# A nanobody against 6-carboxy-5,6,7,8-tetrahydropterin synthase

Target sequence: MYQLAICRDFIAQHYLVGGDWGAENQRHSHHYRVEIQIEHDRLDSHGYLIDIVDLENALSAVIERFKDVTLNDLSEFDGLNPSLEHFARIIHEGLQSRLDFGEQKLIVKLWENERDWAGYRE

Starting nanobody, numbered sequentially like the target: EVQLQASGGGLVQAGGSLRLSCAASRSLSDYLAQGWYRQAPGKQRELVASIKLNGKADYPDSVKGRFAISRDNAENTVYLQMNSLKPEDTAVYYCNTLGYGGKEFWGQGTQVTVSS

Predicted complex (target, then binder):
Amino acid sequence: MYQLAICRDFIAQHYLVGGDWGAENQRHSHHYRVEIQIEHDRLDSHGYLIDIVDLENALSAVIERFKDVTLNDLSEFDGLNPSLEHFARIIHEGLQSRLDFGEQKLIVKLWENERDWAGYRE
Amino acid sequence: EVQLQASGGGLVQAGGSLRLSCAASRSLSDYLAQGWYRQAPGKQRELVASIKLNGKADYPDSVKGRFAISRDNAENTVYLQMNSLKPEDTAVYYCNTLGYGGKEFWGQGTQVTVSS
Repeated sequence: MYQLAICRDFIAQHYLVGGDWGAENQRHSHHYRVEIQIEHDRLDSHGYLIDIVDLENALSAVIERFKDVTLNDLSEFDGLNPSLEHFARIIHEGLQSRLDFGEQKLIVKLWENERDWAGYRE
Repeated sequence: EVQLQASGGGLVQAGGSLRLSCAASRSLSDYLAQGWYRQAPGKQRELVASIKLNGKADYPDSVKGRFAISRDNAENTVYLQMNSLKPEDTAVYYCNTLGYGGKEFWGQGTQVTVSS
């Protein structure tokens, strides 16, 4: 399997709802790091998986929606707590809608700090 | 939350054309995709066209080459151009928009009737 990855950092805010979550019920910031991985067993006629510039542009468009806002205010999170797991899936959906990956597998990892991450694939 | 209003249906002779419109109350670029579905009496609702944010359109074989979906983001409107219409295209046509997390938002239907 060939692999390609790109990473981007951004800041956004959120809070948890639907319970007594203590400090998590207060609006707070996270420094997110998103990593996008592409996997496939073959390359194109030029020896590439996907054009990395296209991938970077699609990721930038997705991030532009979410950076420097409170996630709870976005329609993407209507009725959802903006957990790391939900957010990883939402980023994956946004990329799938912006770029044609064909048979290539798209994998998203999303960190909310230096250690803790959630991912989404398929 | 987003409101969708489909229009442009009517009665048309076989071989004719119609253009359906679906106006959205919010920016279509905030969602993942738009689609047109149809439902004939006694049948299940079926997809007839979809369009992603990147403009990629997809169609089932039954309408491929005859139907074309398009989107005008400035007008928050999605269109379905239907050409070479057949009596079996008679149905109520619905537009939808696909939100994140699998959420679907549906418009009211518009009747298309194709006479022989």

All structures here are computer models, and their effects on binding are predicted rather than measured.

## CDR3 around target Ile90 and Glu93

Is the variant with Tyr100→Phe and Lys103→Arg a poorer predicted binder than the running best, here the starting nanobody?

Result: Yes, it is predicted to be poorer. In CDR3, Tyr100 rests against target Glu76, Ile90, Glu93 and Gly94, while Lys103 hydrogen-bonds to the backbone of target Asp78. The variant cannot be placed reliably, so neither the missing hydroxyl nor the bulkier positive group can be singled out.

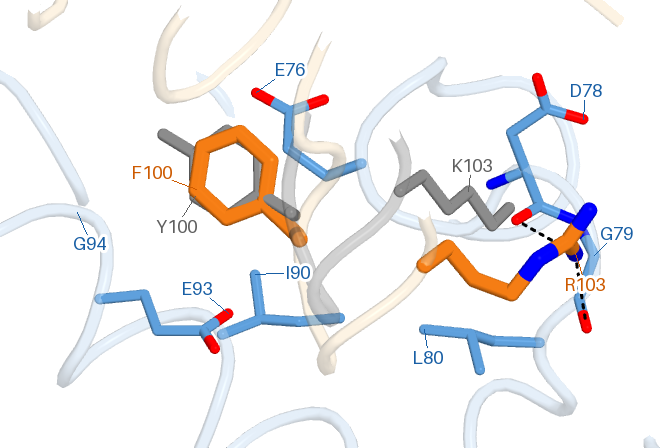
Tyr100→Phe and Lys103→Arg near target Glu76, Asp78, Ile90 and Glu93, with old side chains gray, new ones orange and target residues blue. Here and below, any dashes link polar atoms that lie close in one sampled model; the text goes by what most predictions agree on, which may be fewer bonds.

Would Tyr100→Ile help or hurt the modelled interaction?

Result: It is predicted to hurt. The model finds no dependable binding position. A branched hydrocarbon may be a poor substitute for a flat ring with a polar group, in a site that mixes nonpolar surface with glutamates.

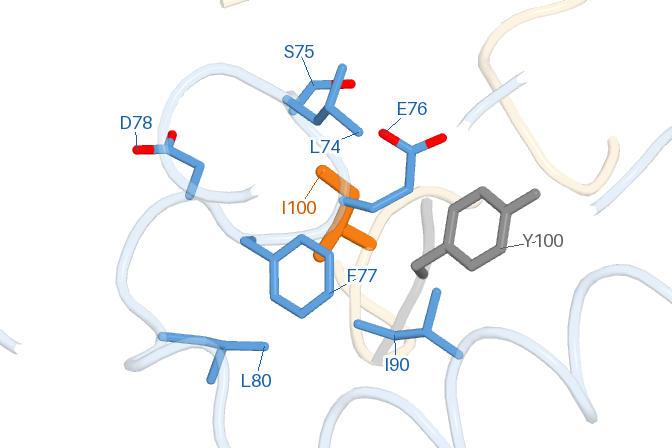
Tyr100→Ile, overlaid on the earlier pose, near target Glu76, Leu80 and Ile90.

Following Leu32→Pro, Leu53→Arg and Tyr100→Trp, how does the variant compare with the running best?

Result: It is expected to bind worse. Leu32 in CDR1 and Leu53 in CDR2 both lie against target Ser97 and hydrogen-bond to it through their backbones. Proline constrains the backbone, arginine brings positive charge near target Arg98, and tryptophan needs more room. Any of these could matter, but the variant's placement is too uncertain to tell.

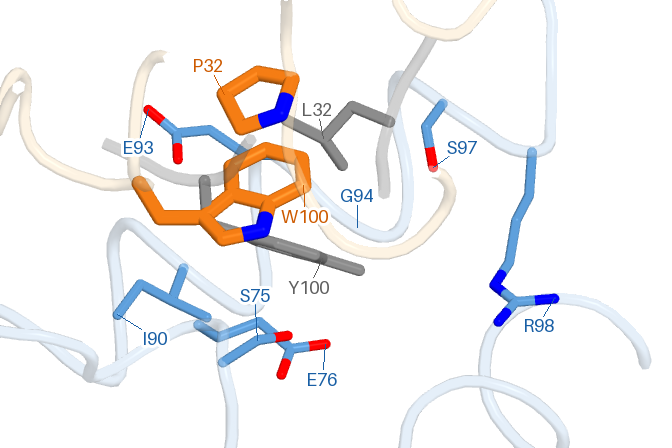
Tyr100→Trp and Leu32→Pro near target Ile90, Glu93 and Ser97.

Should the combination of Tyr100→Gln and Gly101→Thr be avoided?

Result: Yes, predicted binding drops. The binder's Gly101 makes a backbone hydrogen bond to target Glu93. Threonine could restrict that stretch of loop, and glutamine gives up the neighbouring ring. With no trustworthy model of the complex, both explanations remain guesses.

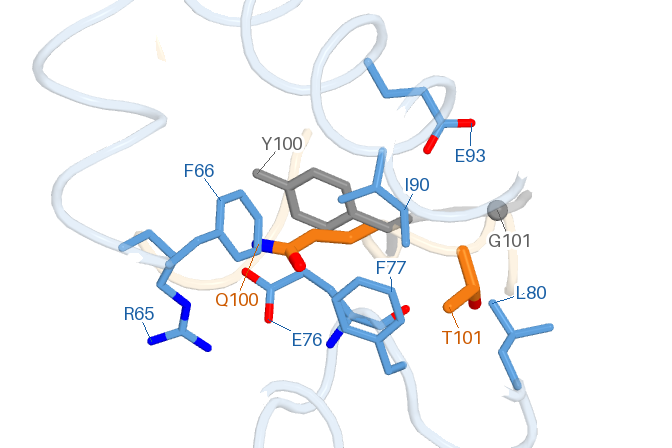
Tyr100→Gln and Gly101→Thr, overlaid on the earlier pose, near target Glu76, Ile90 and Glu93.

## CDR1 beside target Arg65 and Ser97

After Asp30→Trp, does predicted binding go down?

Result: No, it goes up instead, and this variant becomes the running best. Asp30 in CDR1 lies against target Arg65 and forms a salt bridge with it. Tryptophan gives up the bridge but keeps the packing. A broad aromatic face can pair well with arginine, and here that seems worth more than an opposite charge.

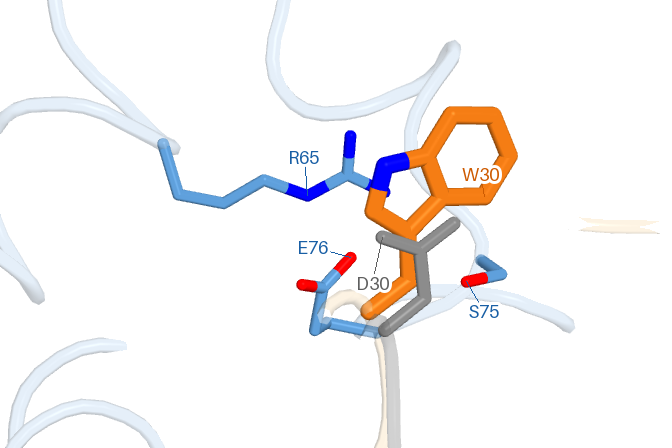
Asp30→Trp near target Arg65, Ser75 and Glu76.

Is the variant with Ser29→Ala and Leu32→Arg a poorer predicted binder than the running best?

Result: Yes, it is predicted to be poorer. Position 29 loses its faint contact with target Arg98. Arg32 forms a salt bridge with target Glu93 but lacks leucine's contacts with Ser97, and the whole binder shifts. Its Arg26 and Tyr31 now engage target Asp78, while Trp30 leaves Arg65 for Ser75. The binder's Lys52 and Leu53 also lose hydrogen bonds to target Gln96 and Ser97, respectively. The new charge pairs apparently do not repay these losses.

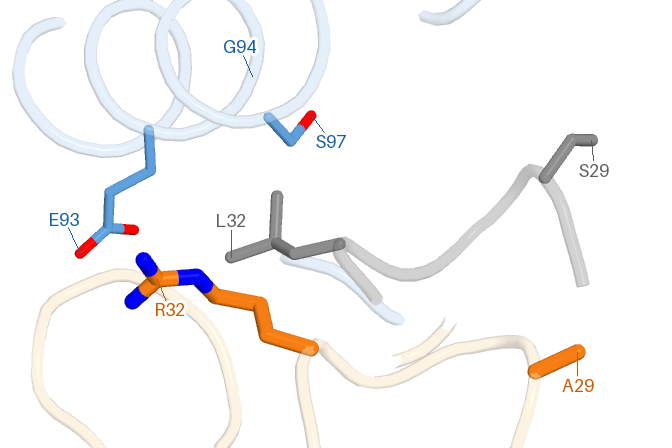
Leu32→Arg and Ser29→Ala near target Glu93, Gly94 and Ser97.

## CDR3 and CDR2 along the target's helical surface

Would Tyr100→Asp help or hurt the modelled interaction?

Result: It is predicted to hurt badly. No reliable pose emerges. The mutation removes the ring and puts a negative charge where tyrosine touches target Glu76 and Glu93, so repulsion probably adds to the lost packing.

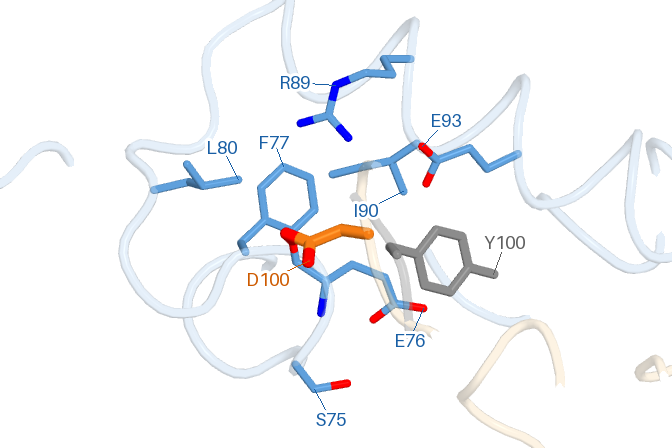
Tyr100→Asp near target Glu76, Ile90 and Glu93.

Following Lys52→Arg and Asn54→Phe, how does the variant compare with the running best?

Result: It is expected to bind far worse. In CDR2, Lys52 hydrogen-bonds to the backbone of target Gln96 and leans on Ser97. Asn54 pairs backbone to backbone with Ser97 and lies against target Arg98. Larger side chains may disturb this close fit, though the variant has no credible placement to confirm it.

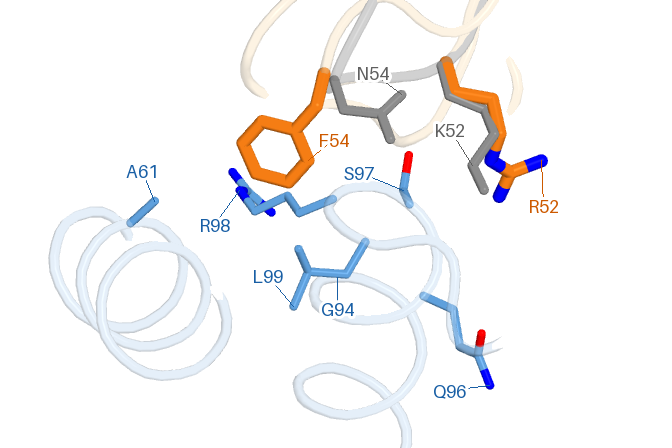
Asn54→Phe and Lys52→Arg, overlaid on the earlier pose, near target Gln96, Ser97 and Arg98.

Should the combination of Arg26→Glu, Gly101→Leu and Glu104→Asp be avoided?

Result: No, it boosts predicted binding, and all three mutations are carried forward. Leu101 keeps the backbone hydrogen bond to target Glu93 and adds packing against His86, Arg89 and Ile90, a helical surface that glycine leaves uncovered. Position 26 in CDR1 loses a marginal contact with target Asp78, and position 104 in CDR3 has no lasting contact before or after. Leucine offers the most visible explanation, but its contribution is not isolated.

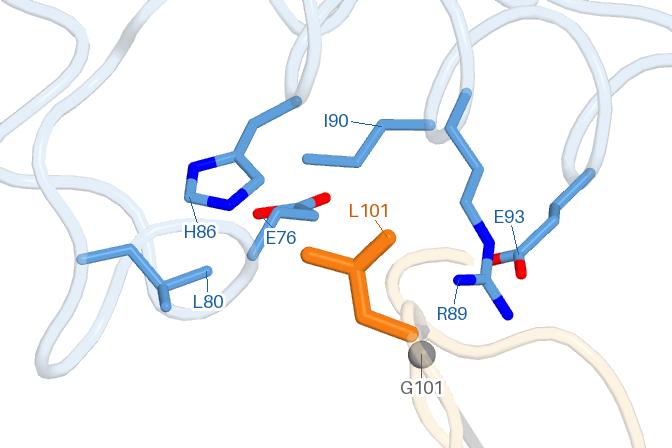
Gly101→Leu near target His86, Arg89, Ile90 and Glu93.

After Tyr100→Val and Leu101→Arg, does predicted binding go down?

Result: Yes, it is predicted to fall steeply. The model cannot settle on a binding position. Valine removes the ring at 100, while arginine brings positive charge to a site bordered by target Arg89. Either could undermine the fit of CDR3.

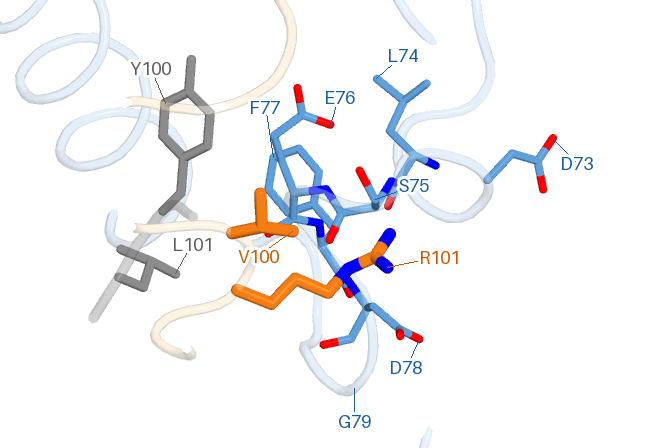
Leu101→Arg and Tyr100→Val, overlaid on the earlier pose, near target Ser75, Glu76 and Asp78.

## Around target Arg65, Asp78 and Gln96

Is the Trp30→Gln variant a poorer predicted binder than the running best?

Result: Yes, it is predicted to be poorer. Tryptophan sits against target Arg65, whereas glutamine only grazes Arg65, Ser75 and Glu76. Together with the aspartate comparison, this suggests that a broad packing surface serves position 30 better than a smaller polar group.

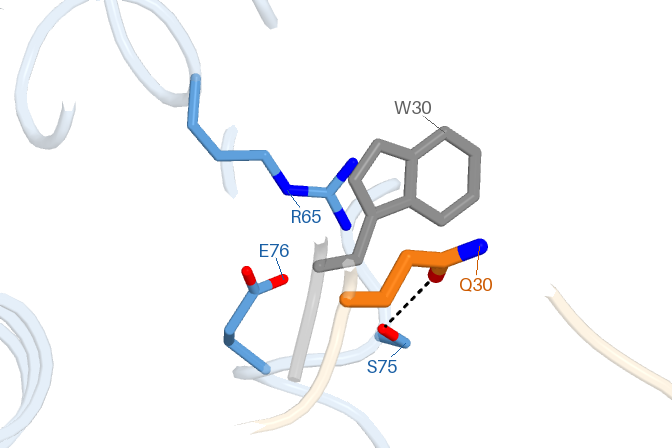
Trp30→Gln near target Arg65, Ser75 and Glu76.

Would Lys103→Asn help or hurt the modelled interaction?

Result: It is predicted to hurt a great deal. The variant lacks a convincing pose. Asparagine may be too short to reproduce lysine's hydrogen bond to the backbone of target Asp78, and it removes a positive charge near an acidic stretch. The earlier arginine variant also lost ground despite keeping the charge, though it carried a second mutation.

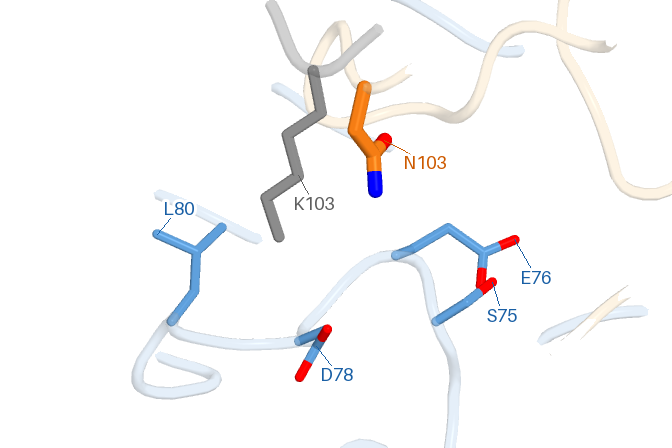
Lys103→Asn near target Glu76, Asp78 and Leu80.

Following Lys52→Ala and Leu101→Gly, how does the variant compare with the running best?

Result: It is expected to bind much worse. Glycine keeps the backbone bond to target Glu93 but uncovers His86, Arg89 and Ile90. Lys52 by now only brushes target Gln96 and Ser97, and alanine retains just the light touch on Ser97. The binder's Leu32 and Leu53 also lose backbone hydrogen bonds to Ser97. Lost packing at 101 is a plausible cause, but position 52 may share responsibility.

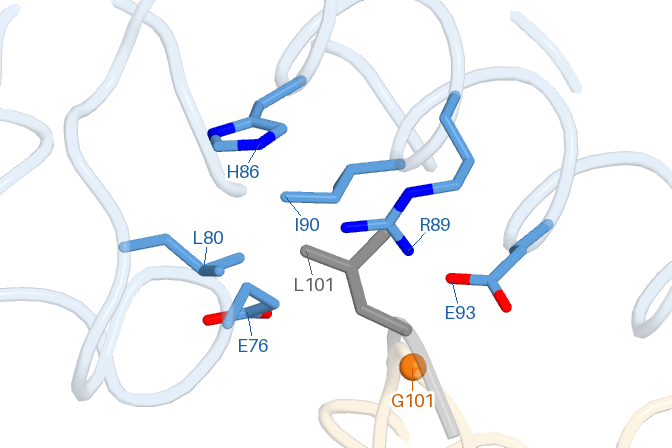
Leu101→Gly near target His86, Arg89, Ile90 and Glu93.

## The surface from target Leu80 to Arg98

Should the combination of Tyr100→His and Leu101→Tyr be avoided?

Result: No, predicted binding improves, and this becomes the running best. His100 still packs against target Glu76, Ile90 and Glu93, giving up Gly94 but adding a hydrogen bond to Glu93. Tyr101 preserves leucine's contacts, reaches target Leu80 and hydrogen-bonds to His86. Elsewhere, the binder's Ser29 gains a backbone hydrogen bond to target Arg98. Leu32 and Leu53 lose such bonds to Ser97, although Leu53 is linked to it backbone to backbone in this model. Both rings seem to combine packing with polar contacts, and their contributions cannot be separated.

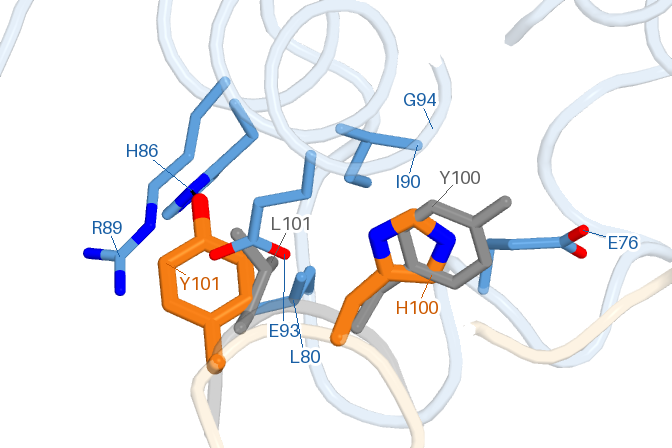
Leu101→Tyr and Tyr100→His near target Glu76, Leu80, His86, Ile90 and Glu93.

After Glu26→Ser, Leu53→Ile and Tyr101→Met, does predicted binding go down?

Result: Yes, it is predicted to go down. Met101 covers the same target residues as tyrosine but loses the hydrogen bond to His86. Ile53 still lies against target Ser97 and Arg98, without the backbone pairing to Ser97. Position 26 loses a slight touch on target Ser75, and the binder's His100 gains a hydrogen bond to the backbone of Ile90. The lost bonds may outweigh that gain, but no single mutation can be blamed.

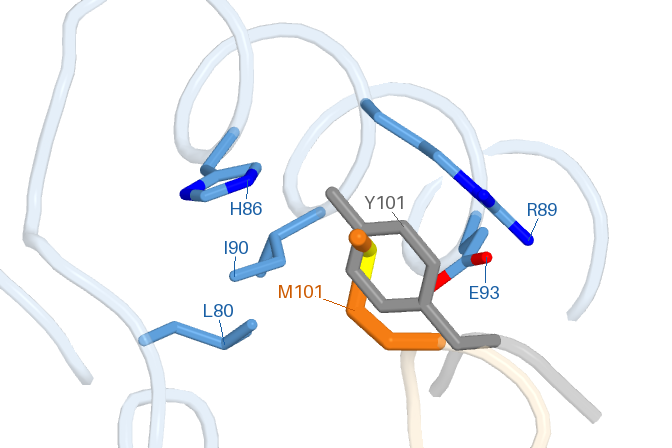
Tyr101→Met near target Leu80, His86, Arg89 and Ile90.

Is the Lys52→Tyr variant a poorer predicted binder than the running best?

Result: Yes, it is predicted to be far poorer. Lysine makes only glancing contact with target Gln96 and Ser97, and tyrosine only with Ser97. The binder's Leu32 and Leu53 even regain their backbone hydrogen bonds to Ser97. The contacts do not explain so large a drop.

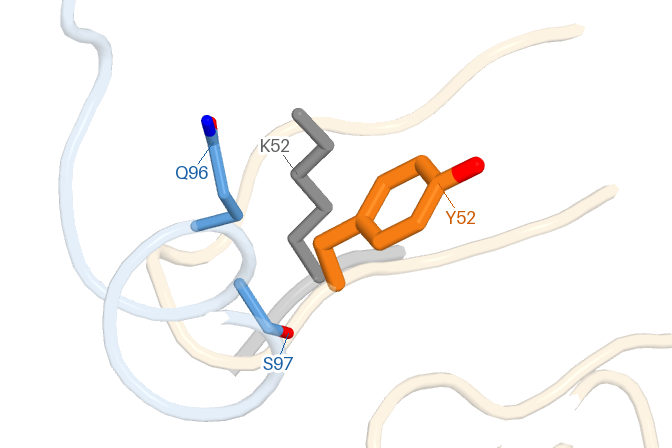
Lys52→Tyr near target Gln96 and Ser97.

## The whole interface

The best design carries Arg26→Glu, Asp30→Trp, Tyr100→His, Gly101→Tyr and Glu104→Asp. It is predicted to bind far better than the starting nanobody, and its interface is modelled with confidence.

Final sequence: EVQLQASGGGLVQAGGSLRLSCAASESLSWYLAQGWYRQAPGKQRELVASIKLNGKADYPDSVKGRFAISRDNAENTVYLQMNSLKPEDTAVYYCNTLGHYGKDFWGQGTQVTVSS

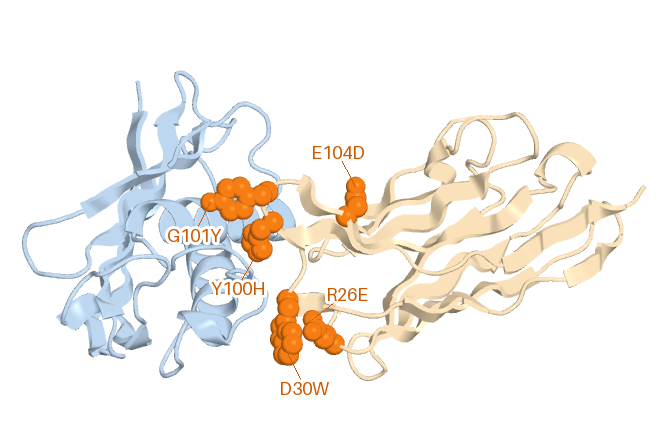
The final complex, with the target pale blue, the binder pale orange and side chains that differ from the start as orange spheres.

In CDR3, the predictions favor a flat, polar ring at 100 against target Glu76, Ile90 and Glu93. At 101 they favor a large, uncharged side chain covering target Leu80, His86, Arg89 and Ile90, ideally with a hydrogen bond to His86. Histidine and tyrosine are the best pair tried. In CDR1, they favor tryptophan at 30 against target Arg65, even at the cost of a salt bridge.

The predictions also favor keeping the binder's Ser29, Leu32, Leu53 and Asn54, which meet target Ser97 or Arg98 through packing or backbone bonds, though none is tested alone. Lys52 and Lys103 are best retained despite their limited contacts, since every variant replacing either fares worse. The models argue against aspartate or a branched hydrocarbon at 100, glutamine at 30, and adding salt bridges at the expense of the existing fit.